Editing a nanobody against a Clostridium cellobiose IIB protein

The surface this nanobody covered was mostly helical, a patch of aliphatic and aromatic side chains bordered by serine, threonine, glutamine and aspartate. It belonged to the cellobiose-specific IIB component of a Clostridium phosphotransferase system.

The target sequence was: MRIVICCSQGMSSSIFVRALRKEIKEENLKYTVASIGIFELSKYIDKVDVVLLAPQVKYAFKDISQISKTYSVPTILINEGDYGIMNVKKVLKYIKNEHNLK

The starting nanobody, 121 residues long, was: EVKLVESGGGLVQPGGSLRLSCAASGRLSSYSALGWYRQTPGKQRDLVAGIMSGSYTDYGDSVKGRFTISRDNTKNTVYLQMNSLKPEDTAVYYCAAFDYPTGPYKSSSYWGQGTQVTVSS

Structure prediction before any mutation:
């Protein structure tokens, strides 16, 4: 499964991504995660299985969801609370449920 | 195919204003994003401002509060209003379009040729 997380340009989600990759490895999942700026999505949208939105870009949810739907890719908005505490187990649960994967 | 043509660049004094325009010829889908990037010699292009079809906008940190991006979908045109210009804003400014056609079609990126903005006394 290929996962991309969109964040605001000039903002880094590297801490969250590192925590998510660690949890993926601990659960022995064959998932990959890339962090991108939201305006870079055109390079990835046809190659990914799930789009995550960081809370900094929450107001892009409607726009990104409309795009991803035409590619049959689900978009998940990470809420501010889960992002701030790096609740990656809960985020992975949403990814599995939304994509209908284990 | 989409062709992007920038205009409005030039020389301006510090504290001045410029308005950049970019007209897209050809067809963009309903889900296109438009933006302005800038580049100084020896550096990569940096996002200045972007706007999505549903009006979401984002700005580079150094231009927040001074620059405003807007789009006119009826004219396929994106604008960058640049106020309170500083010497550090001196760069070539590029218009970009990121198109997301429906269905199995691949997304595409398009770039203009650039317009020089120089902020100097």
């Amino acid at each position: 499964m290929r996962i991309v997380i969109c964040c605001s340009q000039g903002m880094s989600s590297s801490i969250f991504v590192r925590a998510l990759r660690k949890e993926i490895k601990e659960e022995n999942l064959k998932y990959t995660v890339a962090s991108i700026g939201i305006f870079e999505l055109s390079k990835y949208i046809d190659k990914v299985d799930v789009v995550l939105l960081a809370p900094q870009v929450k107001y892009a949810f409607k726009d990104i969801s409309q795009i991803s739907k035409t590619y049959s890719v689900p978009t998940i908005l990470i809420n501010e609370g889960d992002y701030g505490i790096m609740n990656v187990k809960k985020v992975l649960k949403y990814i599995k449920n939304e994509h209908n994967l284990k | 195919e989409v062709k992007l043509v920038e205009s409005g660049g030039g020389l301006v004094q510090p504290g001045g204003s410029l308005r950049l325009s970019c007209a897209a010829s050809g067809r963009l889908s309903s889900y296109s994003a438009l933006g302005w990037y800038r580049q100084t010699p020896g550096k990569q292009r940096d996002l200045v401002a972007g706007i999505m079809s549903g009006s979401y906008t984002d700005y580079g940190d150094s231009v927040k509060g001074r620059f405003t991006i807007s789009r006119d979908n009826t004219k396929n045109t994106v604008y960058l209003q640049m106020n309170s210009l500083k010497p550090e804003d001196t760069a070539v400014y590029y218009c970009a379009a990121f198109d997301y056609p429906t269905g199995p079609y691949k997304s595409s990126s398009y770039w203009g040729q650039g317009t020089q903005v120089t902020v100097s006394s």

Residues are numbered sequentially along each chain, not by an antibody scheme. All structures and binding changes here were predicted by a computational model, and none was observed in an experiment.

In the starting complex, the binder's Ala33, Leu47, Met52 and Tyr56 gathered around the target's Phe39, while CDR3 lay over the target's Ser42 and Tyr71. Each round edited the template, meaning the best design so far, and was judged against it.

Round 1 combined Y56E/P101L/S107G. In CDR2, Tyr56 had rested against the target's Ile38, Phe39, Val57, Tyr59 and Ala60. In CDR3, the Pro101 backbone had hydrogen-bonded to target Tyr71, and Ser107 to the backbone of target Ser42. For this variant, we'd expect binding to be far weaker than the template's. The model could not place it reliably. Putting a carboxylate on a largely nonpolar patch was one plausible cost, though the edits could not be separated.

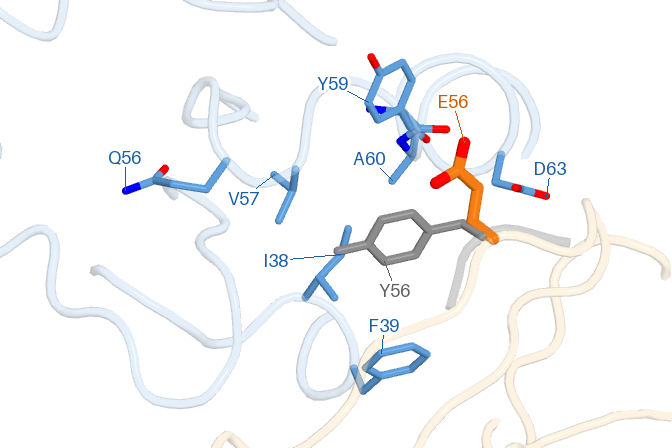
Y56E laid onto the template's pose near Ile38, Phe39 and Tyr59, with the old side chain gray, the new one orange and these target residues blue. Each close-up shows one of several predicted models, with close polar atoms joined by dashes; the text follows the consensus of the predictions, so the two can differ.

Round 2 made P101E alone, at the proline whose backbone bonded to target Tyr71. According to the structural model, it sharply decreased binding, and no dependable complex emerged. Glutamate has the same backbone carbonyl to offer, so the loss may have come from freeing a loop that the proline ring had held in shape.

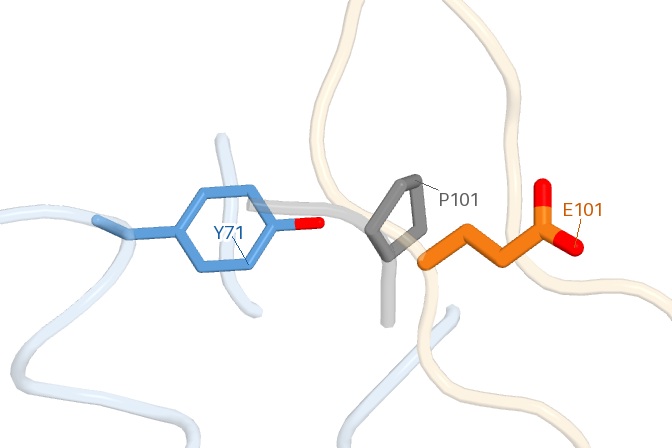
P101E beside the target's Tyr71.

Round 3 tried P101Y, putting an aromatic ring at the same spot by target Tyr71. Should the binder carry this edit, its predicted affinity would fall steeply. Again the binding geometry was uncertain. With an acid and an aromatic faring alike, the loss of proline seemed a likelier cause than either replacement's chemistry.

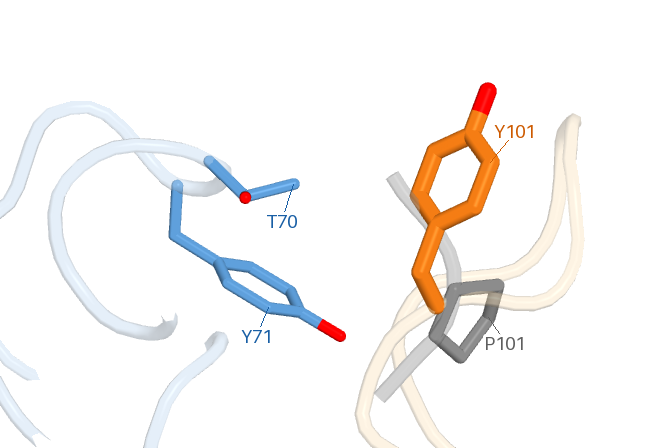
P101Y with the target's Thr70 and Tyr71.

Round 4 paired M52Q/Y100N. Met52 in CDR2 had lain against the target's Phe39, Asp63 and Ile64. Tyr100 in CDR3 had spanned the target's Leu41, Ser42, Ile45, Ile67 and Tyr71, and hydrogen-bonded to the Ser42 backbone. We'd expect this pair to bind much more weakly than the template. No new contacts could be assigned. Both edits put polar amides where hydrophobic surfaces had met, and either could have been responsible.

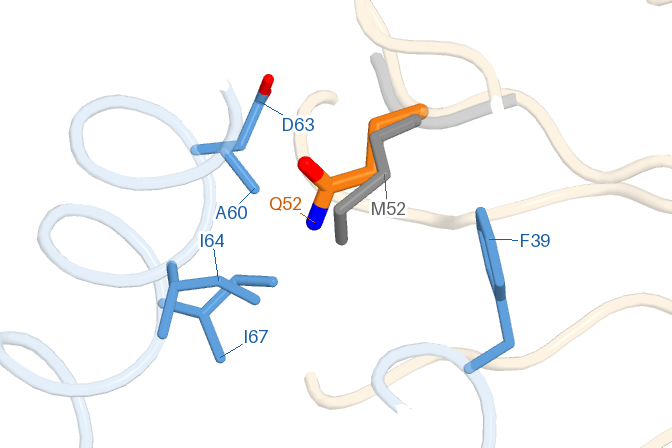
M52Q overlaid on the template's pose, near the target's Phe39, Asp63 and Ile64.

Round 5, M52E/Y56Q, changed two CDR2 residues that shared target Phe39 and reached target Ile64 and Ile38, respectively. In the model, the edits greatly decreased binding and left no convincing docked arrangement. Glu52 would have brought negative charge close to target Asp63, and Gln56 lacked the ring that had covered the nonpolar patch, so both may have contributed.

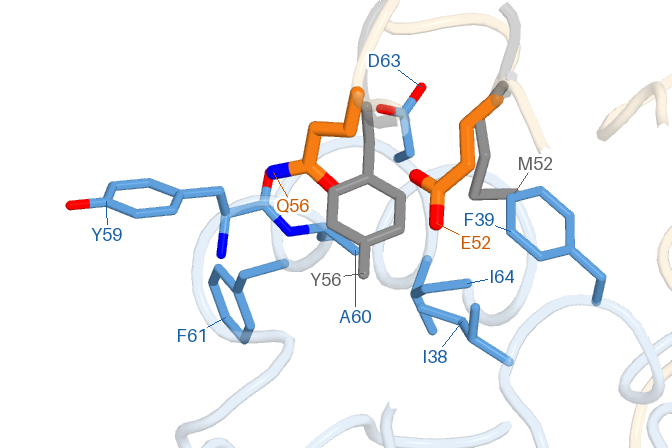
M52E/Y56Q on the template's pose, with the target's Ile38, Phe39, Tyr59, Asp63 and Ile64.

Round 6 brought Y31F/G50K/G54S. Tyr31 in CDR1 had leaned on the target's Gln66, Ile67 and Thr70. In CDR2, Gly50 had grazed target Phe39, and the Gly54 backbone had bonded to target Asp63. Should the binder carry all three, its computed affinity would drop a long way. The complex was too uncertain to interpret. Tyr31 lost only a hydroxyl, so crowding or backbone strain at the former glycines seemed more likely, but no edit was isolated.

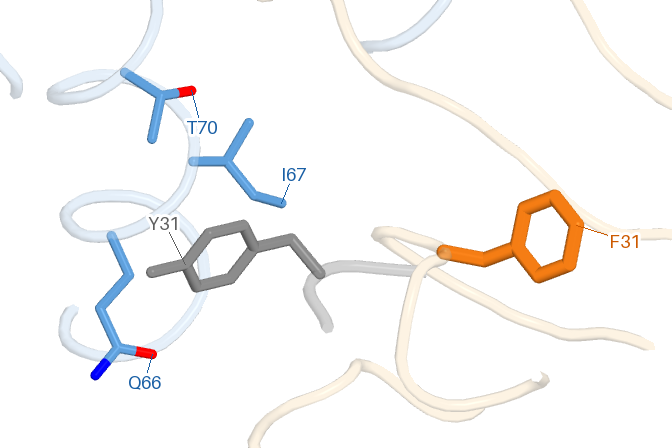
Y31F placed on the template's pose, against the target's Gln66, Ile67 and Thr70.

Round 7 was K106N, at a CDR3 lysine that had only brushed the target's Asp46 and Tyr71. For K106N, we'd expect far weaker binding than the template's. There was no trustworthy pose, and such light contacts did not explain so large a loss. A longer-range attraction to target Asp46 was one possibility.

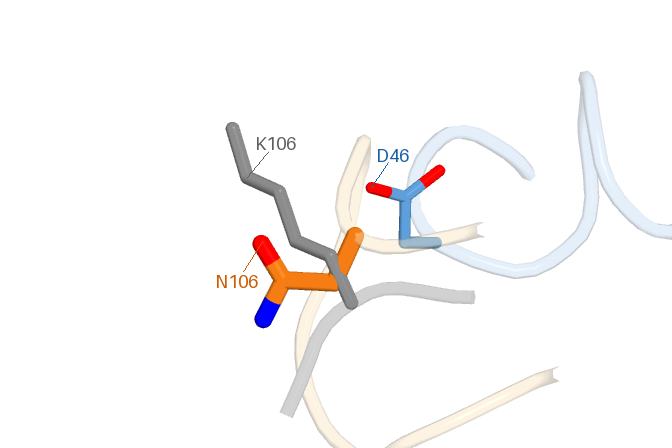
K106N overlaid on the template's pose, near the target's Asp46.

Round 8 joined I51E/G103N. Ile51 in CDR2 had made glancing contact with target Phe39, as had Gly103 in CDR3 with target Thr70. According to the model, the pair severely decreased binding. It could not be positioned with confidence, and the cause may have lain within the nanobody, where this isoleucine usually faces the core and a loop glycine can allow a tight turn.

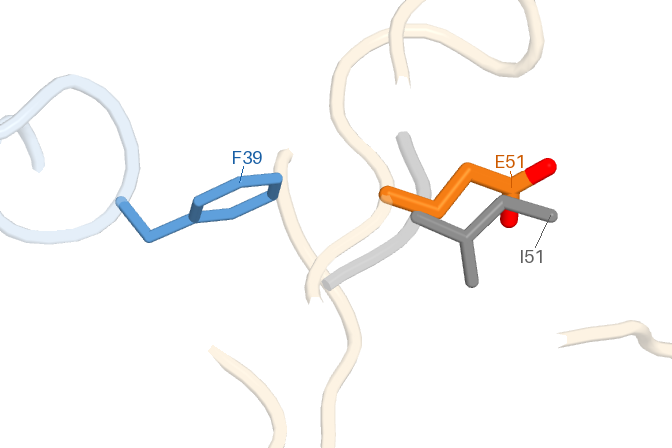
I51E on the template's pose, with the target's Phe39.

Round 9 tested G50W/F98M. Gly50 had been just within reach of target Phe39, and Phe98 in CDR3 had sat against target Ser42. With these edits, predicted affinity fell steeply, and the model settled on no clear complex. Tryptophan may have been too bulky for the space beside Phe39, although losing the Phe98 ring could also have mattered.

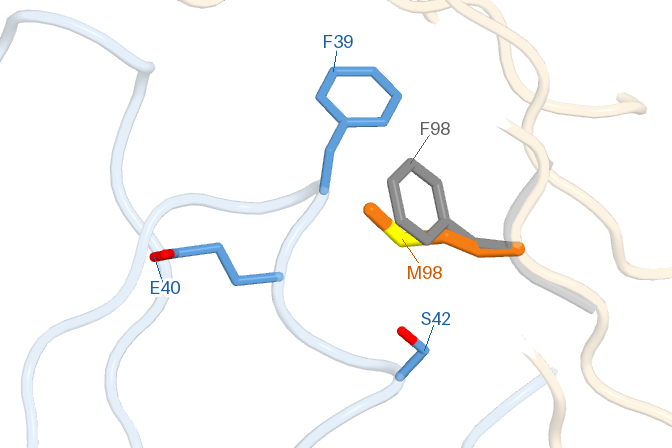
F98M laid onto the template's pose, near the target's Phe39, Glu40 and Ser42.

Round 10 made Y105R, at a CDR3 tyrosine whose backbone had hydrogen-bonded to target Tyr71. For this variant, we'd expect binding to be stronger than the template's. Arg105 only skimmed Tyr71, and the binder's Phe98 lost its packing against target Ser42, so the contacts did not account for the gain. Y105R was carried forward in the new template.

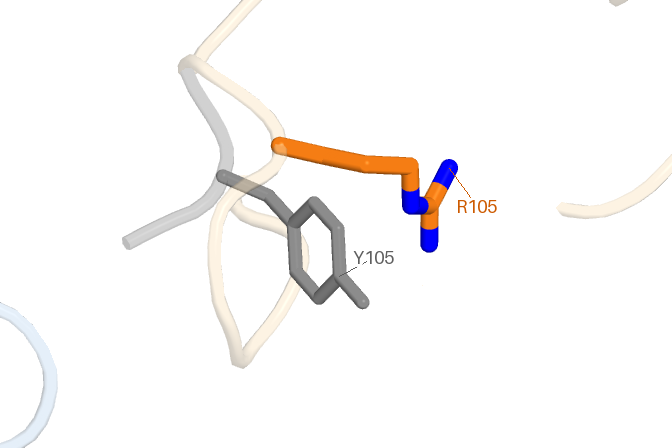
Y105R, with no target residue close enough to be drawn.

Round 11 combined M52N/Y56Q/S107M. Met52 had contacted the target's Phe39, Asp63 and Ile64, and Tyr56 its Ile38, Phe39, Tyr59 and Ala60. Ser107 had both touched and hydrogen-bonded to target Ser42. The model predicted a large decrease in binding and offered no reliable pose. As in round 5, polar side chains at 52 and 56 probably weakened the hydrophobic cover, and methionine may have been too long for position 107.

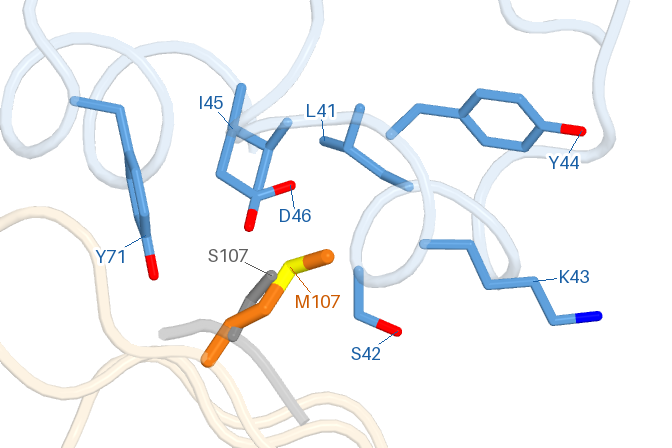
S107M on the template's pose, among the target's Ser42, Ile45, Asp46 and Tyr71.

Round 12 made Y100H/S108D in CDR3. Tyr100 had lain across the target's Leu41, Ile45, Ile67 and Tyr71 and bonded to its Ser42, which the binder's Ser108 touched only lightly. Should the binder carry this pair, its modelled affinity would fall sharply. The new contacts were unresolved. Histidine, smaller and more polar, probably could not match tyrosine's reach, though the added charge at 108 may have shared the blame.

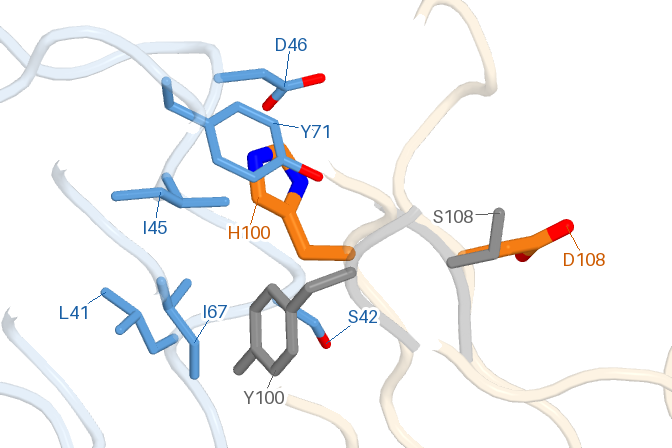
Y100H/S108D overlaid on the template's pose, with the target's Leu41, Ser42, Ile45, Ile67 and Tyr71.

Round 13 was G50P alone, at the glycine bordering target Phe39. We'd expect this variant to bind far more weakly than the template. It had no well-defined placement. Proline could have distorted the strand, but since variants with lysine and tryptophan here also fared badly, the simplest inference was that the position had little room to spare.

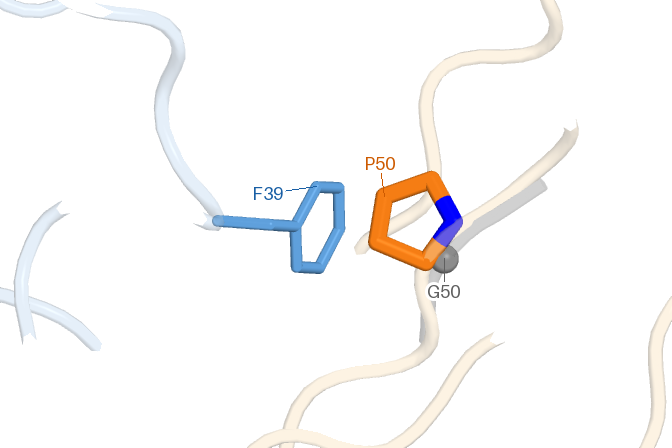
G50P placed on the template's pose, beside the target's Phe39.

Round 14 paired P104G/S107A in CDR3. Pro104 had made no lasting contact with the target, while Ser107 had bonded to the backbone of target Ser42. According to the structural model, the pair increased binding. Gly104 formed a backbone-to-backbone hydrogen bond with target Thr70, and the Arg105 backbone gained one to target Tyr71. Ala107 stayed against Ser42 without its bond, and the binder's Asp58 lost packing against target Phe39. Glycine may have let the loop settle closer to the helix, but neither edit was tested alone. Both entered the template.

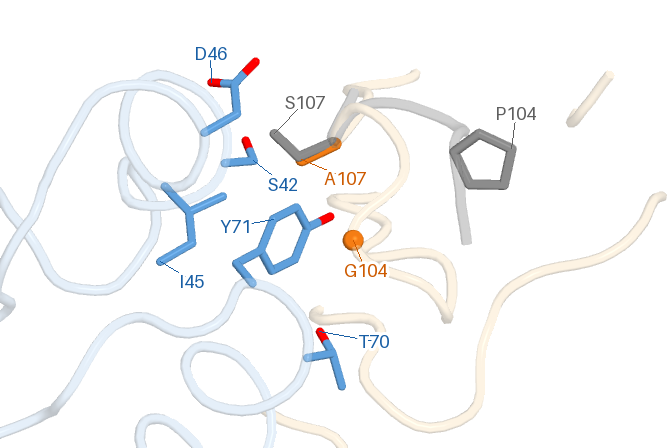
P104G/S107A with the target's Ser42, Thr70 and Tyr71.

Round 15 tried A33G/D58R/P101N. Ala33 in CDR1 had rested on target Phe39, Asp58 in CDR2 had bonded to the backbone of target Gln9, and Pro101 by now only brushed the target's Thr70 and Tyr71. With all three edits, computed affinity fell a long way, and no credible complex was found. Replacing Pro101 had been costly by itself before, and the lost methyl at 33 or reversed charge at 58 may have added to that.

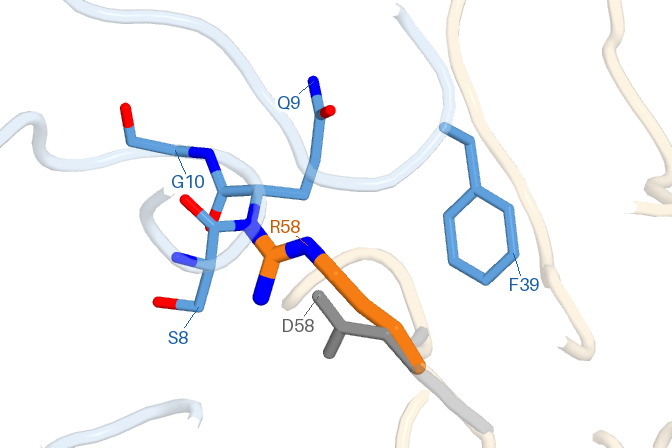
D58R laid onto the template's pose, near the target's Ser8, Gln9 and Phe39.

Round 16 brought L34M/M52F/D58E. Leu34 in CDR1 had scarcely reached target Phe39, Met52 had met the target's Phe39, Asp63 and Ile64, and Asp58 had bonded to the backbone of target Gln9. For this variant, we'd expect stronger binding than the template's. Phe52 kept methionine's partners and added the target's Ile38 and Ile67. Glu58 kept the Gln9 bond and lay against the target's Ser8 and Phe39, while Met34 remained peripheral. The binder's Tyr56 also gained a backbone hydrogen bond to target Asp63. Fuller packing around Phe39 was the likely reason, though no single edit could be credited. All three were kept.

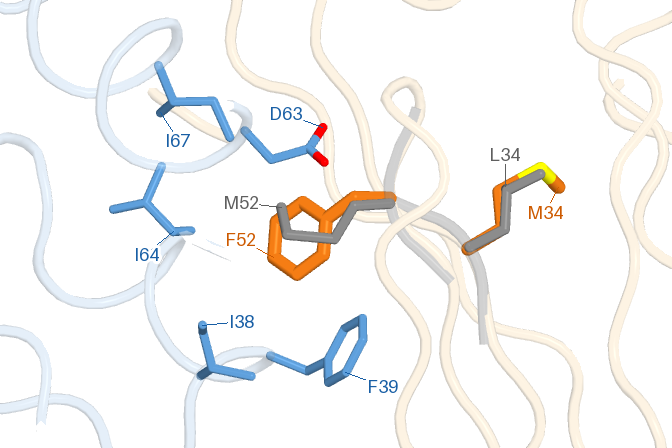
L34M/M52F with the target's Ile38, Phe39, Asp63, Ile64 and Ile67.

The best design overall came from round 16 and carried L34M/M52F/D58E/P104G/Y105R/S107A. It was predicted to bind far better than the start, with a confidently modelled interface. In that final model, the binder's Phe98 again met target Ser42 and the Pro101 backbone bonded to target Tyr71, whereas the Gly104 bond was not among the main contacts.

Its sequence was: EVKLVESGGGLVQPGGSLRLSCAASGRLSSYSAMGWYRQTPGKQRDLVAGIFSGSYTEYGDSVKGRFTISRDNTKNTVYLQMNSLKPEDTAVYYCAAFDYPTGGRKASSYWGQGTQVTVSS

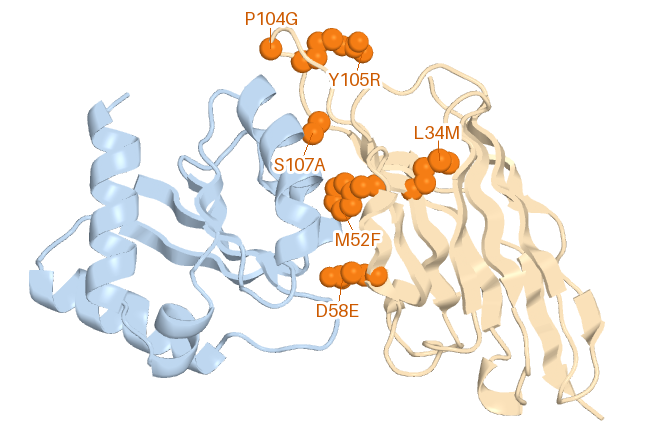
The whole final complex, with the target pale blue, the binder pale orange and the side chains that differ from the start as orange spheres.

The predictions favored a binder that covered the target's nonpolar surface with aromatic side chains: Phe52 and Tyr56 around target Ile38 and Phe39, Tyr100 across target Leu41, Ile45 and Tyr71, and Tyr31 against target Ile67 and Thr70. The binder's Ala33 and Leu47 completed the enclosure of Phe39, with Glu58 reaching the backbone of target Gln9. Hydrogen bonds to the target's Asp63 and Tyr71 came from the binder's backbone, so loop shape probably mattered too. In CDR3, the preferred combination was proline at 101, glycine at 104, arginine at 105, lysine at 106 and a small alanine at 107.

The clearest things to avoid, each predicted from single edits, were replacing Pro101, changing Lys106 to asparagine and putting proline at 50. Combined edits also argued, less directly, against bulk at 50 and against swapping the large hydrophobic or aromatic side chains at 52, 56 and 100 for more polar or charged ones.